Nanobody variants against a transglycosylase SLT domain-containing protein

A tryptophan on a helix is the largest side chain at this site on a transglycosylase SLT domain-containing protein from the Parcubacteria group. The site runs from there across a neighboring helix to the N-terminal strand.

Target sequence: MKVVEITSVASVEEAIAAEAKAEGVSPTLAKSIAFCESTNRQYIANGQVLRGKKNPADVGLFQINEKYHLEKSRELGFDIYTSEGNIGYAMWLLKNEGSRHWNPSRRCWQA

Starting nanobody: EVQVVESGGGLVQPGGSLRLSCAASGFSFSTGYVRVGWYRQAPGNQHERVAIISSQYITTYPDSVKGRFTISRDNAKNTGYLQMNSLKSEDTAVYYCATTRLGPDLIIKEYWGQGTQVTVSS

The two are predicted to dock like this:
């Protein structure tokens, strides 16, 4: 039995919008948060994950704090150190806990 | 090595029920990046999305099937399901299971099965 495989490459914004839509959260809000938190960057130039300057425990596109979130993200099957996992866990947080985890940057993404 | 295989189609009278299964192998539903969808195509038409279930069990349906169809998944069995109740002649189509994964480097992979025929006729 042959399977049909379709492969495509998404931009960060496209991937965020698609995952937000699939999980029932606002694509506009999700894209704004990622831009405000990381300027749409998961990694730095040497390929290591982007970390927050003030809090190095903040990881990747959505600046997910690993000290608070790593255990839950692994339980749900999201690897926050990858683009796809960071996006996926952020969508879970937005759906289940709202935007409060990104309150410190609210003035950026709420505008 | 990846397989997606639909089963459970058949001939049924209007008002009847069918349960479709979507068995996947070569990858795992158990991680947090896989969504499962059911689509259908009648002759001369494009694929119509019928049901989507996200990795977090968020389900969506178009108005044409809402209330009659239920998508579910069993990650331990690597299988998705579509329960179809109150079937109408308009539901006659080939039903496809598709899995979508957002993967490394934001590569999206979709795997489609061969389809299973559902015919609703008296």
């Amino acid at each position: 039995m042959k399977v049909v495989e379709i492969t495509s490459v998404a931009s960060v914004e496209e991937a965020i919008a698609a995952e937000a839509k699939a999980e029932g959260v606002s694509p506009t809000l999700a894209k704004s948060i990622a831009f405000c938190e990381s300027t749409n960057r998961q990694y730095i130039a040497n390929g290591q994950v982007l970390r927050g300057k003030k809090n190095p425990a903040d990881v990747g596109l959505f600046q997910i704090n690993e000290k608070y979130h790593l255990e839950k993200s692994r339980e749900l099957g999201f690897d926050i150190y990858t683009s796809e996992g960071n996006i996926g866990y952020a969508m879970w947080l937005l759906k289940n806990e709202g935007s409060r985890h990104w309150n410190p940057s609210r003035r950026c993404w709420q505008a | 090595e990846v397989q997606v295989v639909e089963s459970g189609g058949g001939l049924v009278q209007p008002g009847g029920s069918l349960r479709l299964s979507c068995a996947a192998s070569g990858f795992s539903f158990s991680t947090g990046y896989v969504r499962v969808g059911w689509y259908r195509q009648a002759p001369g038409n494009q694929h119509e999305r019928v049901a989507i279930i996200s990795s977090q069990y968020i389900t969506t349906y178009p108005d044409s099937v809402k209330g009659r169809f239920t998508i579910s998944r069993d990650n331990a069995k690597n299988t998705g399901y579509l329960q179809m109740n109150s079937l109408k002649s308009e539901d006659t189509a080939v039903y496809y299971c598709a899995t979508t994964r957002l993967g490394p480097d934001l590569i999206i992979k979709e795997y489609w099965g061969q389809g299973t025929q559902v015919t609703v006729s008296s």

Plausible as they may be, all structures and binding effects here are computed, and none is measured. Numbering is sequential along each chain and follows no antibody scheme. Substitutions are always in the binder, and the residues they contact are the target's. Each design is made from, and compared with, the best design so far, initially the starting nanobody.

1. What does T31E/S54E/L106S do? Binder T31 has no steady contact, S54 hydrogen-bonds to target E23, and L106 in CDR3 rests against target A10, V12, A15 and S83. The design ranks far lower, and the model cannot place it reliably. Serine probably leaves the greasy patch uncovered, while glutamate at 54 may repel target E23.

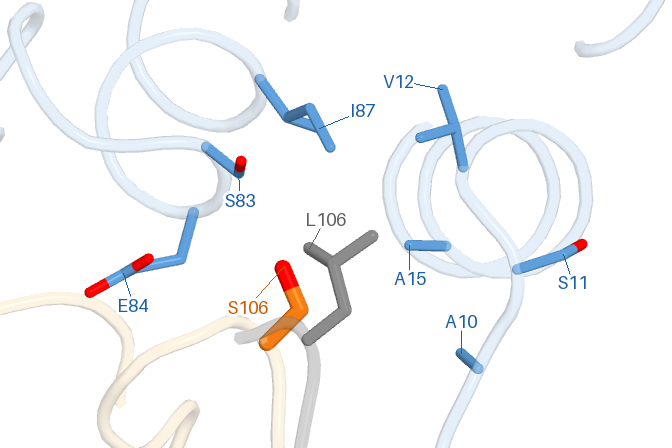
L106S overlaid on the earlier pose near target A10, V12 and A15, with the old side chain gray, the new one orange and target residues blue. Throughout, dashed lines are the polar contacts of just the one model drawn; a bond that most other predictions lack is treated as absent in the text.

2. How does G103P/Y111P fare in CDR3? Binder G103 grazes target E84, and Y111 lies against target V3 and E5. Computed binding goes down sharply, with no dependable pose. Binder E110 and W112 pair with the target strand through backbone hydrogen bonds, and a proline between them may distort that pairing.

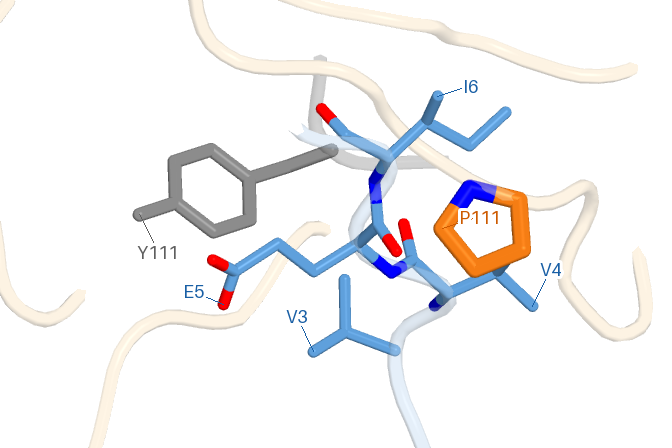
Y111P overlaid on the earlier pose, beside target V3, V4, E5 and I6.

3. What about G103D/L106I? The glycine sits at the edge of target E84, and the leucine covers the patch around target V12. By the model, this design is far less likely to bind, and its position is uncertain. An aspartate near target E84 could be repelled, and isoleucine may fit the patch poorly.

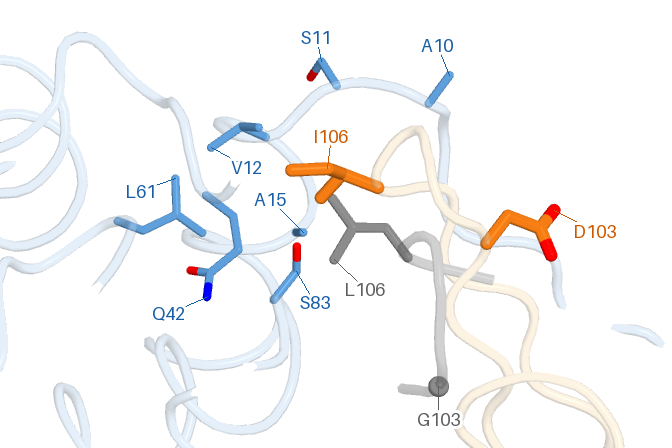
L106I and G103D, with target A10, V12, A15 and S83.

4. Does Q56F/I58Y/P104G change the ranking? In CDR2, Q56 touches target E23, F78 and the tryptophan, W92, to which it hydrogen-bonds, while I58 touches target E23 and K95. Binder P104 grazes target E84. The ranking is about the same, so the starting design stays. F56 keeps those neighbors without the hydrogen bond, Y58 adds target G24, and G104 remains peripheral. Nonpolar contact may offset the lost bond.

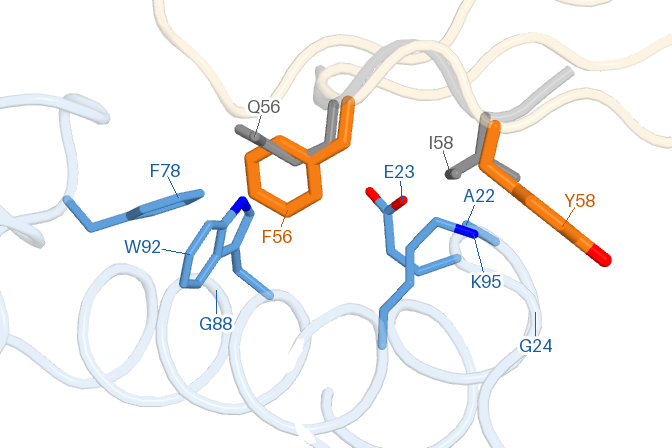
Q56F and I58Y, with target E23, G24, F78, W92 and K95.

5. What follows from G32S/Y33I/I107T? In CDR1, Y33 lies against target F78, E84 and G85 and hydrogen-bonds to the backbone of D79; binder G32 and I107 only skim the target. The design is predicted to bind more tightly and becomes the best design so far. I33 keeps target F78 and E84, while S32 and T107 make little contact. An aliphatic side chain may suit position 33, though no substitution is tested alone.

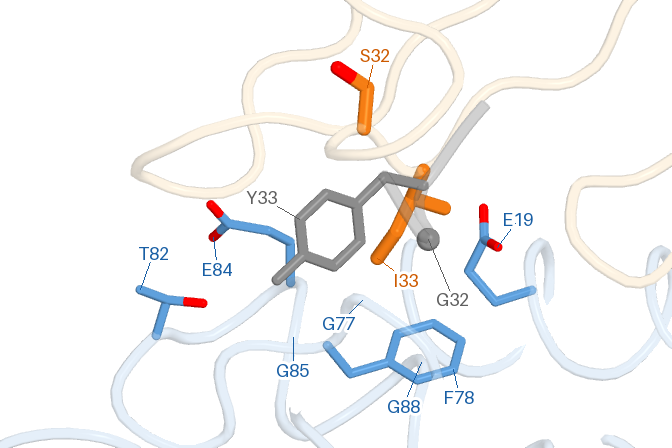
Y33I and G32S, with target E19, F78, E84 and G88.

6. Where does S55H/L102H/G103N rank? Binder L102 in CDR3 rests on target E19 and E84, while S55 brushes target E23 and G103 brushes E84. It ranks far lower and has no reliable pose. Histidine may be a poor replacement for leucine's nonpolar surface, or the loop may need glycine's flexibility.

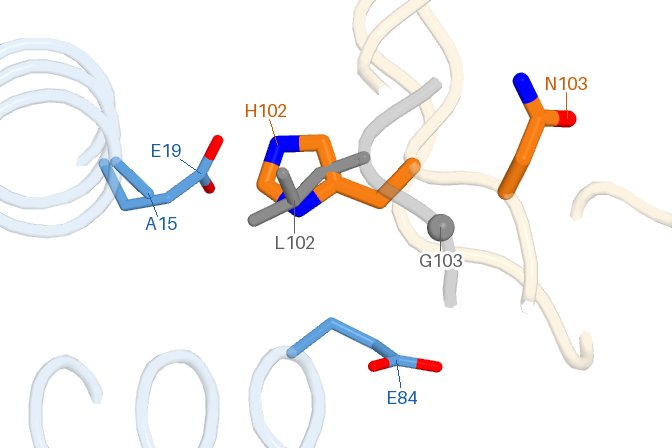
L102H and G103N overlaid on the earlier pose, near target A15, E19 and E84.

7. How does the model judge I33K/L106V/Y111N? Binder I33 contacts target F78 and E84, L106 covers the V12 patch, and Y111 touches target E5. The combination is computed to be strongly unfavorable, and no trustworthy complex emerges. Three packing residues become charged, shorter or more polar, which probably weakens several parts of the interface at once.

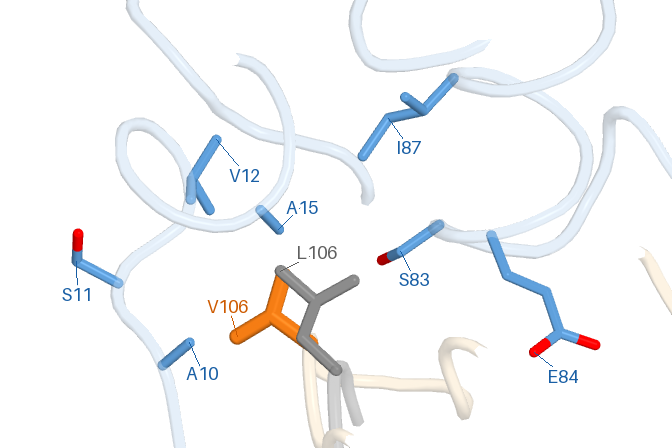
L106V, with target A10, V12, A15 and S83.

8. What happens with R35Q/S55K/Q56V? Binder R35 forms a salt bridge with target E19, S55 grazes E23, and Q56 touches E23, F78 and W92 while bonding to the backbone of G88. Computed binding drops steeply. The salt bridge disappears, K55 leans on target G77 and F78, and V56 keeps only F78 and W92. Binder S54 also leaves target A22. The lost charge pair and valine's short reach are plausible causes.

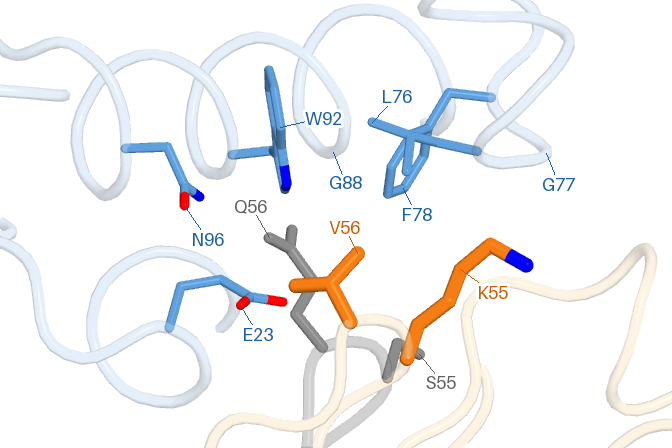
Q56V and S55K, with target E23, G77, F78 and W92.

9. What is the effect of I33L/I58T/T107I? Binder I33 touches target F78 and E84, I58 touches E23, and T107 skims the target strand. The design ranks higher and becomes the best design so far. L33 additionally reaches target E19 and G88, T58 hydrogen-bonds to target E23 and K95, and binder S55 gains a bond to E23. Fuller packing and this polar network probably both help; contacts at 107 are unchanged.

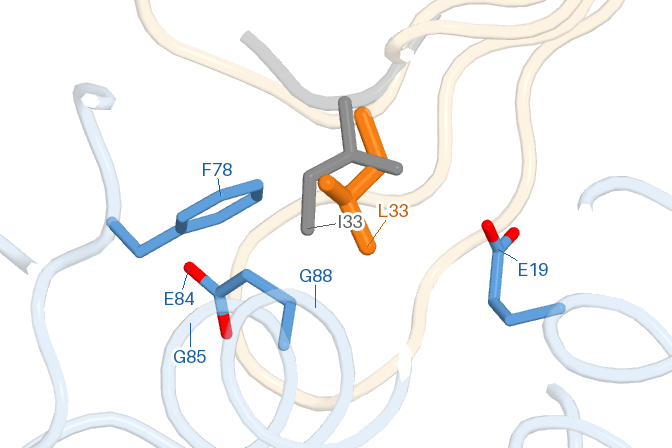
I33L, with target E19, F78, E84 and G88.

10. How does L102P/Y111K compare? Binder L102 lies against target A15, E19 and E84, and Y111 against target V3 and E5. The design is predicted to bind much more weakly. P102 retains only E84, K111 touches target V4 and E5, and binder L33, S54 and S55 lose contacts. A new salt bridge from binder R101 to target E5 apparently cannot make up for the lost packing.

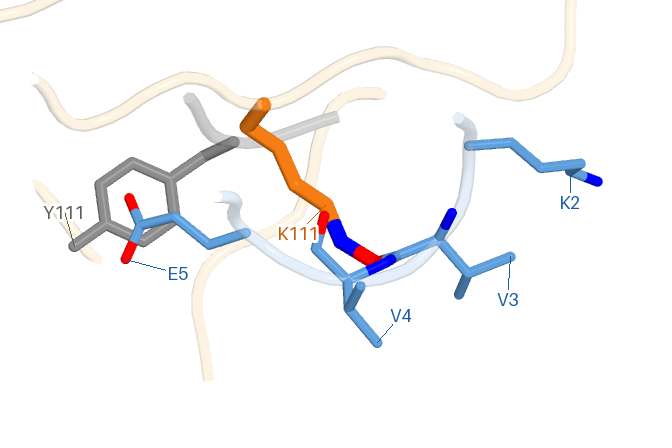
Y111K, with target K2, V3, V4 and E5.

11. What comes of L33V/L102S? Both leucines touch target E19 and E84, with L33 also reaching F78 and G88, and L102 reaching A15. The pair is computed to be highly unfavorable. V33 keeps only target F78, and S102 scarcely reaches E84. The shorter side chains probably leave a gap between the target's helices.

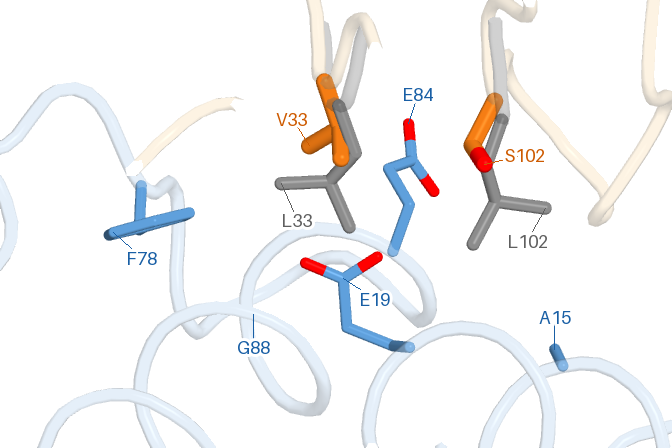
L33V and L102S, with target A15, E19, F78, E84 and G88.

12. And T58V/L106I? Binder T58 hydrogen-bonds to target E23 and K95, and L106 covers target A10, V12, A15, S83 and E84. This design ranks far lower. V58 lacks the hydroxyl and loses both bonds, while I106 keeps the backbone bond to target A10 but loses V12 and E84. Size hardly changes, so polarity and branching probably matter.

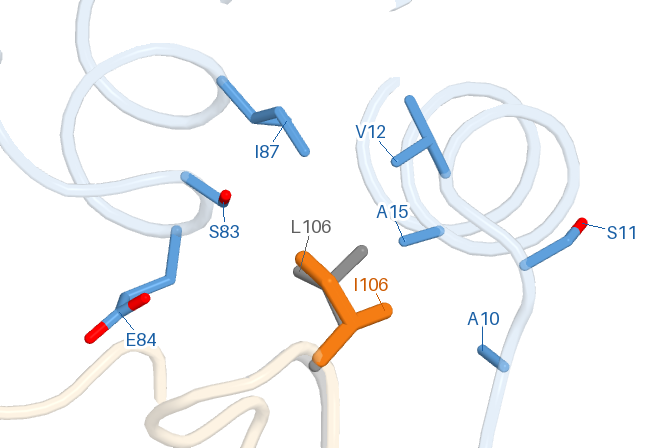
L106I, with target A10, V12, A15, S83 and E84.

13. What does R35D/Q56Y/Y111N bring? Binder R35 now only brushes target A18, E19 and A22; Q56 sits against E23, F78 and W92, and Y111 against V3 and E5. The model finds binding far less likely. Y56 hydrogen-bonds to the backbone of target L76 and N111 to E5, but binder S55 and T58 each lose a bond. D35 also sits close to target E19, where like charges probably repel.

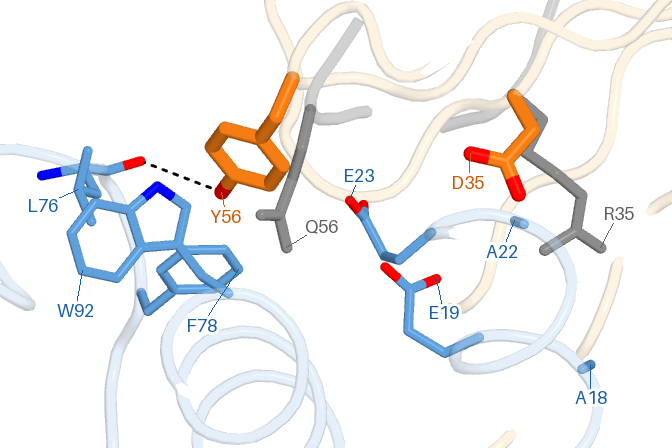
Q56Y and R35D, with target E19, E23, L76, F78 and W92.

14. How does L33N/E110Y turn out? Binder L33 contacts target E19, F78, E84 and G88, and E110 pairs its backbone with target I6. Computed binding goes down. N33 trades that packing for a hydrogen bond to the backbone of E84, and CDR2 loses contacts with target A22 and E23. Y110 keeps the strand pairing, so position 33 is the likelier cause.

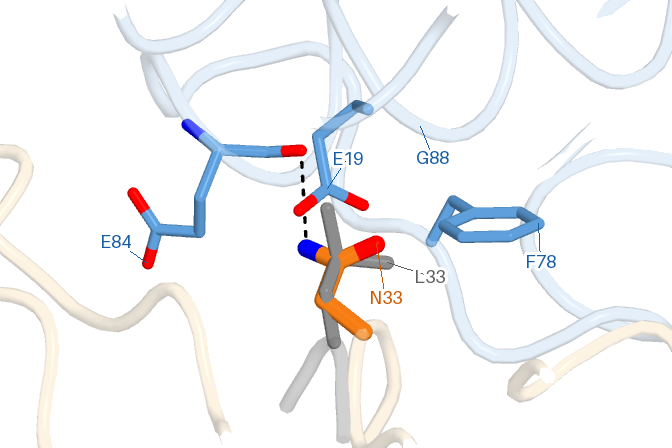
L33N, with target E19, F78, E84 and G88.

15. What is predicted for R35V/L102Y/E110F? Binder R35 lies near target E19, L102 touches A15, E19 and E84, and E110 pairs with I6. Much weaker binding is predicted, with no convincing placement. Tyrosine may be too bulky at 102, but there are no reliable contacts to confirm this.

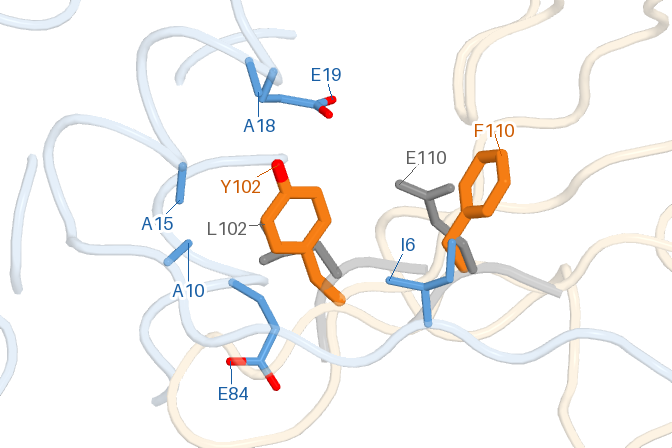
L102Y and E110F, with target I6, A15, E19 and E84.

16. Where does Q56Y/I107T land? Binder Q56 touches target E23, F78 and W92 and has hydrogen bonds with E23, G88 and K95; I107 skims the strand. The design ranks far lower. Y56 keeps the packing and bonds to E23 and the backbone of W92, but loses G88 and K95, while binder S55 loses its bond to E23. Threonine at 107 was tolerated earlier, which points to the tyrosine. Since design 4 accommodated phenylalanine, ring size alone does not explain the result.

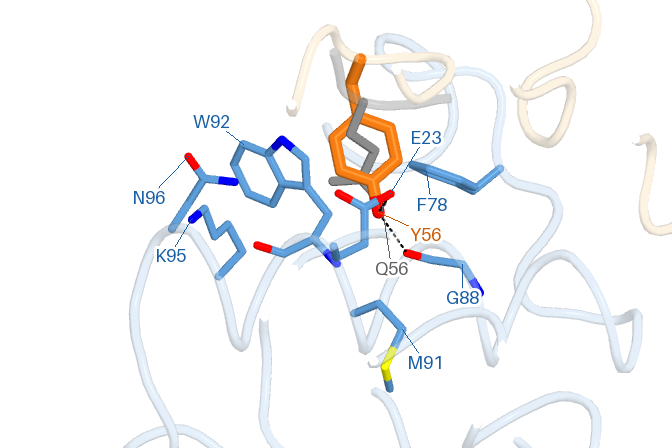
Q56Y, with target E23, F78, G88, W92 and K95.

17. What does the model make of S55F/L106F/E110D? Binder S55 hydrogen-bonds to target E23, L106 covers the V12 patch, and E110 pairs with and rests on target I6. The set is computed to be unfavorable. F55 exchanges its bond for contact with target F78, F106 reaches I87 in place of E84, and D110 keeps only the backbone bond. These losses may outweigh the new packing, which includes binder K109 against target T7.

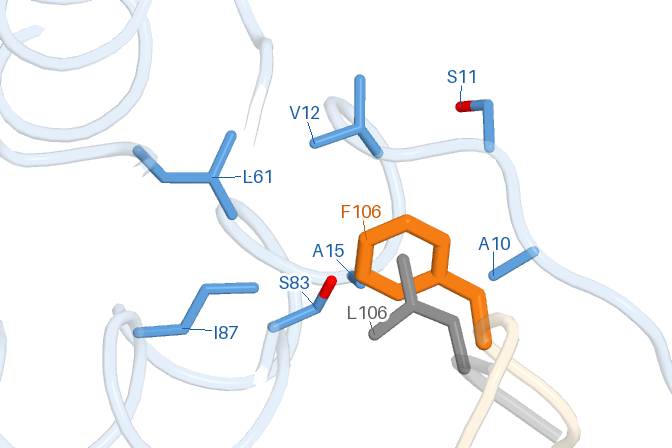
L106F, with target A10, V12, A15, S83 and I87.

18. How does S32G/Q56L perform? Binder S32 has no steady contact, while Q56 lies against target E23, F78 and W92 and bonds with E23, G88 and K95. Computed binding goes up, making this the best design so far. L56 gives up the G88 and K95 bonds but adds target M91, G32 grazes E84, and binder K109 meets target T7. Leucine probably suits these largely nonpolar surroundings, although the glycine may contribute.

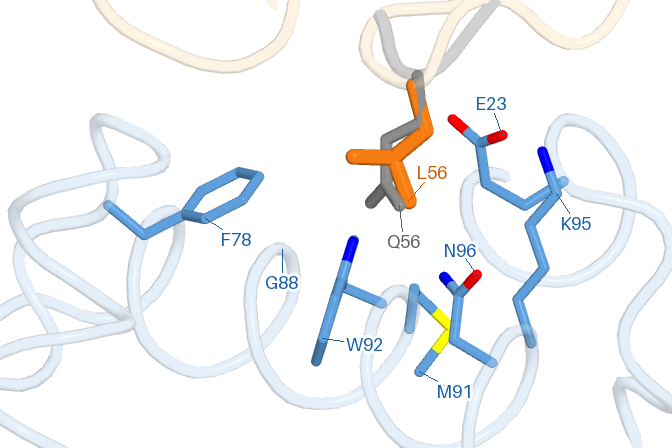
Q56L, with target E23, F78, M91 and W92.

Design 18 is the best overall. It differs from the start by Y33L/Q56L/I58T, ranks far higher, and has a confidently predicted interface.

Final sequence: EVQVVESGGGLVQPGGSLRLSCAASGFSFSTGLVRVGWYRQAPGNQHERVAIISSLYTTTYPDSVKGRFTISRDNAKNTGYLQMNSLKSEDTAVYYCATTRLGPDLIIKEYWGQGTQVTVSS

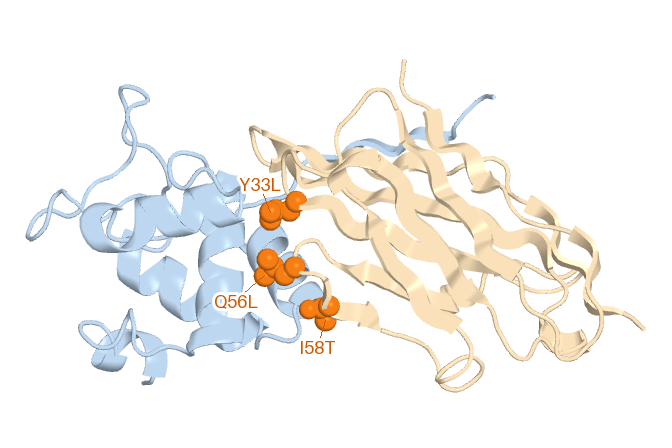
The whole final complex, with the target pale blue, the binder pale orange and the side chains that differ from the start as orange spheres.

What does this target want from a binder? The predictions favor a backbone that pairs with its N-terminal segment, joining binder L106, I108, E110 and W112 to target A10, S8, I6 and V4. They also favor leucine at four positions: 33 against target E19, F78 and G88; 56 against F78, M91 and W92; 102 against A15, E19 and E84; and 106 over A10, V12 and A15.

Around that nonpolar core, the favored design has small hydroxyl side chains at 54, 55 and 58 to bond with target E23. Binder R35 and K109 form salt bridges with target E19 and E5, Y111 covers target V3, and position 103 stays glycine.

The predictions disfavor acidic residues facing target E19, E23 or E84, short or polar replacements for the leucines, branching close to the backbone at 106, tyrosine at 56 and proline in the paired strand. Every design changes several residues, so these preferences are inferred from combinations.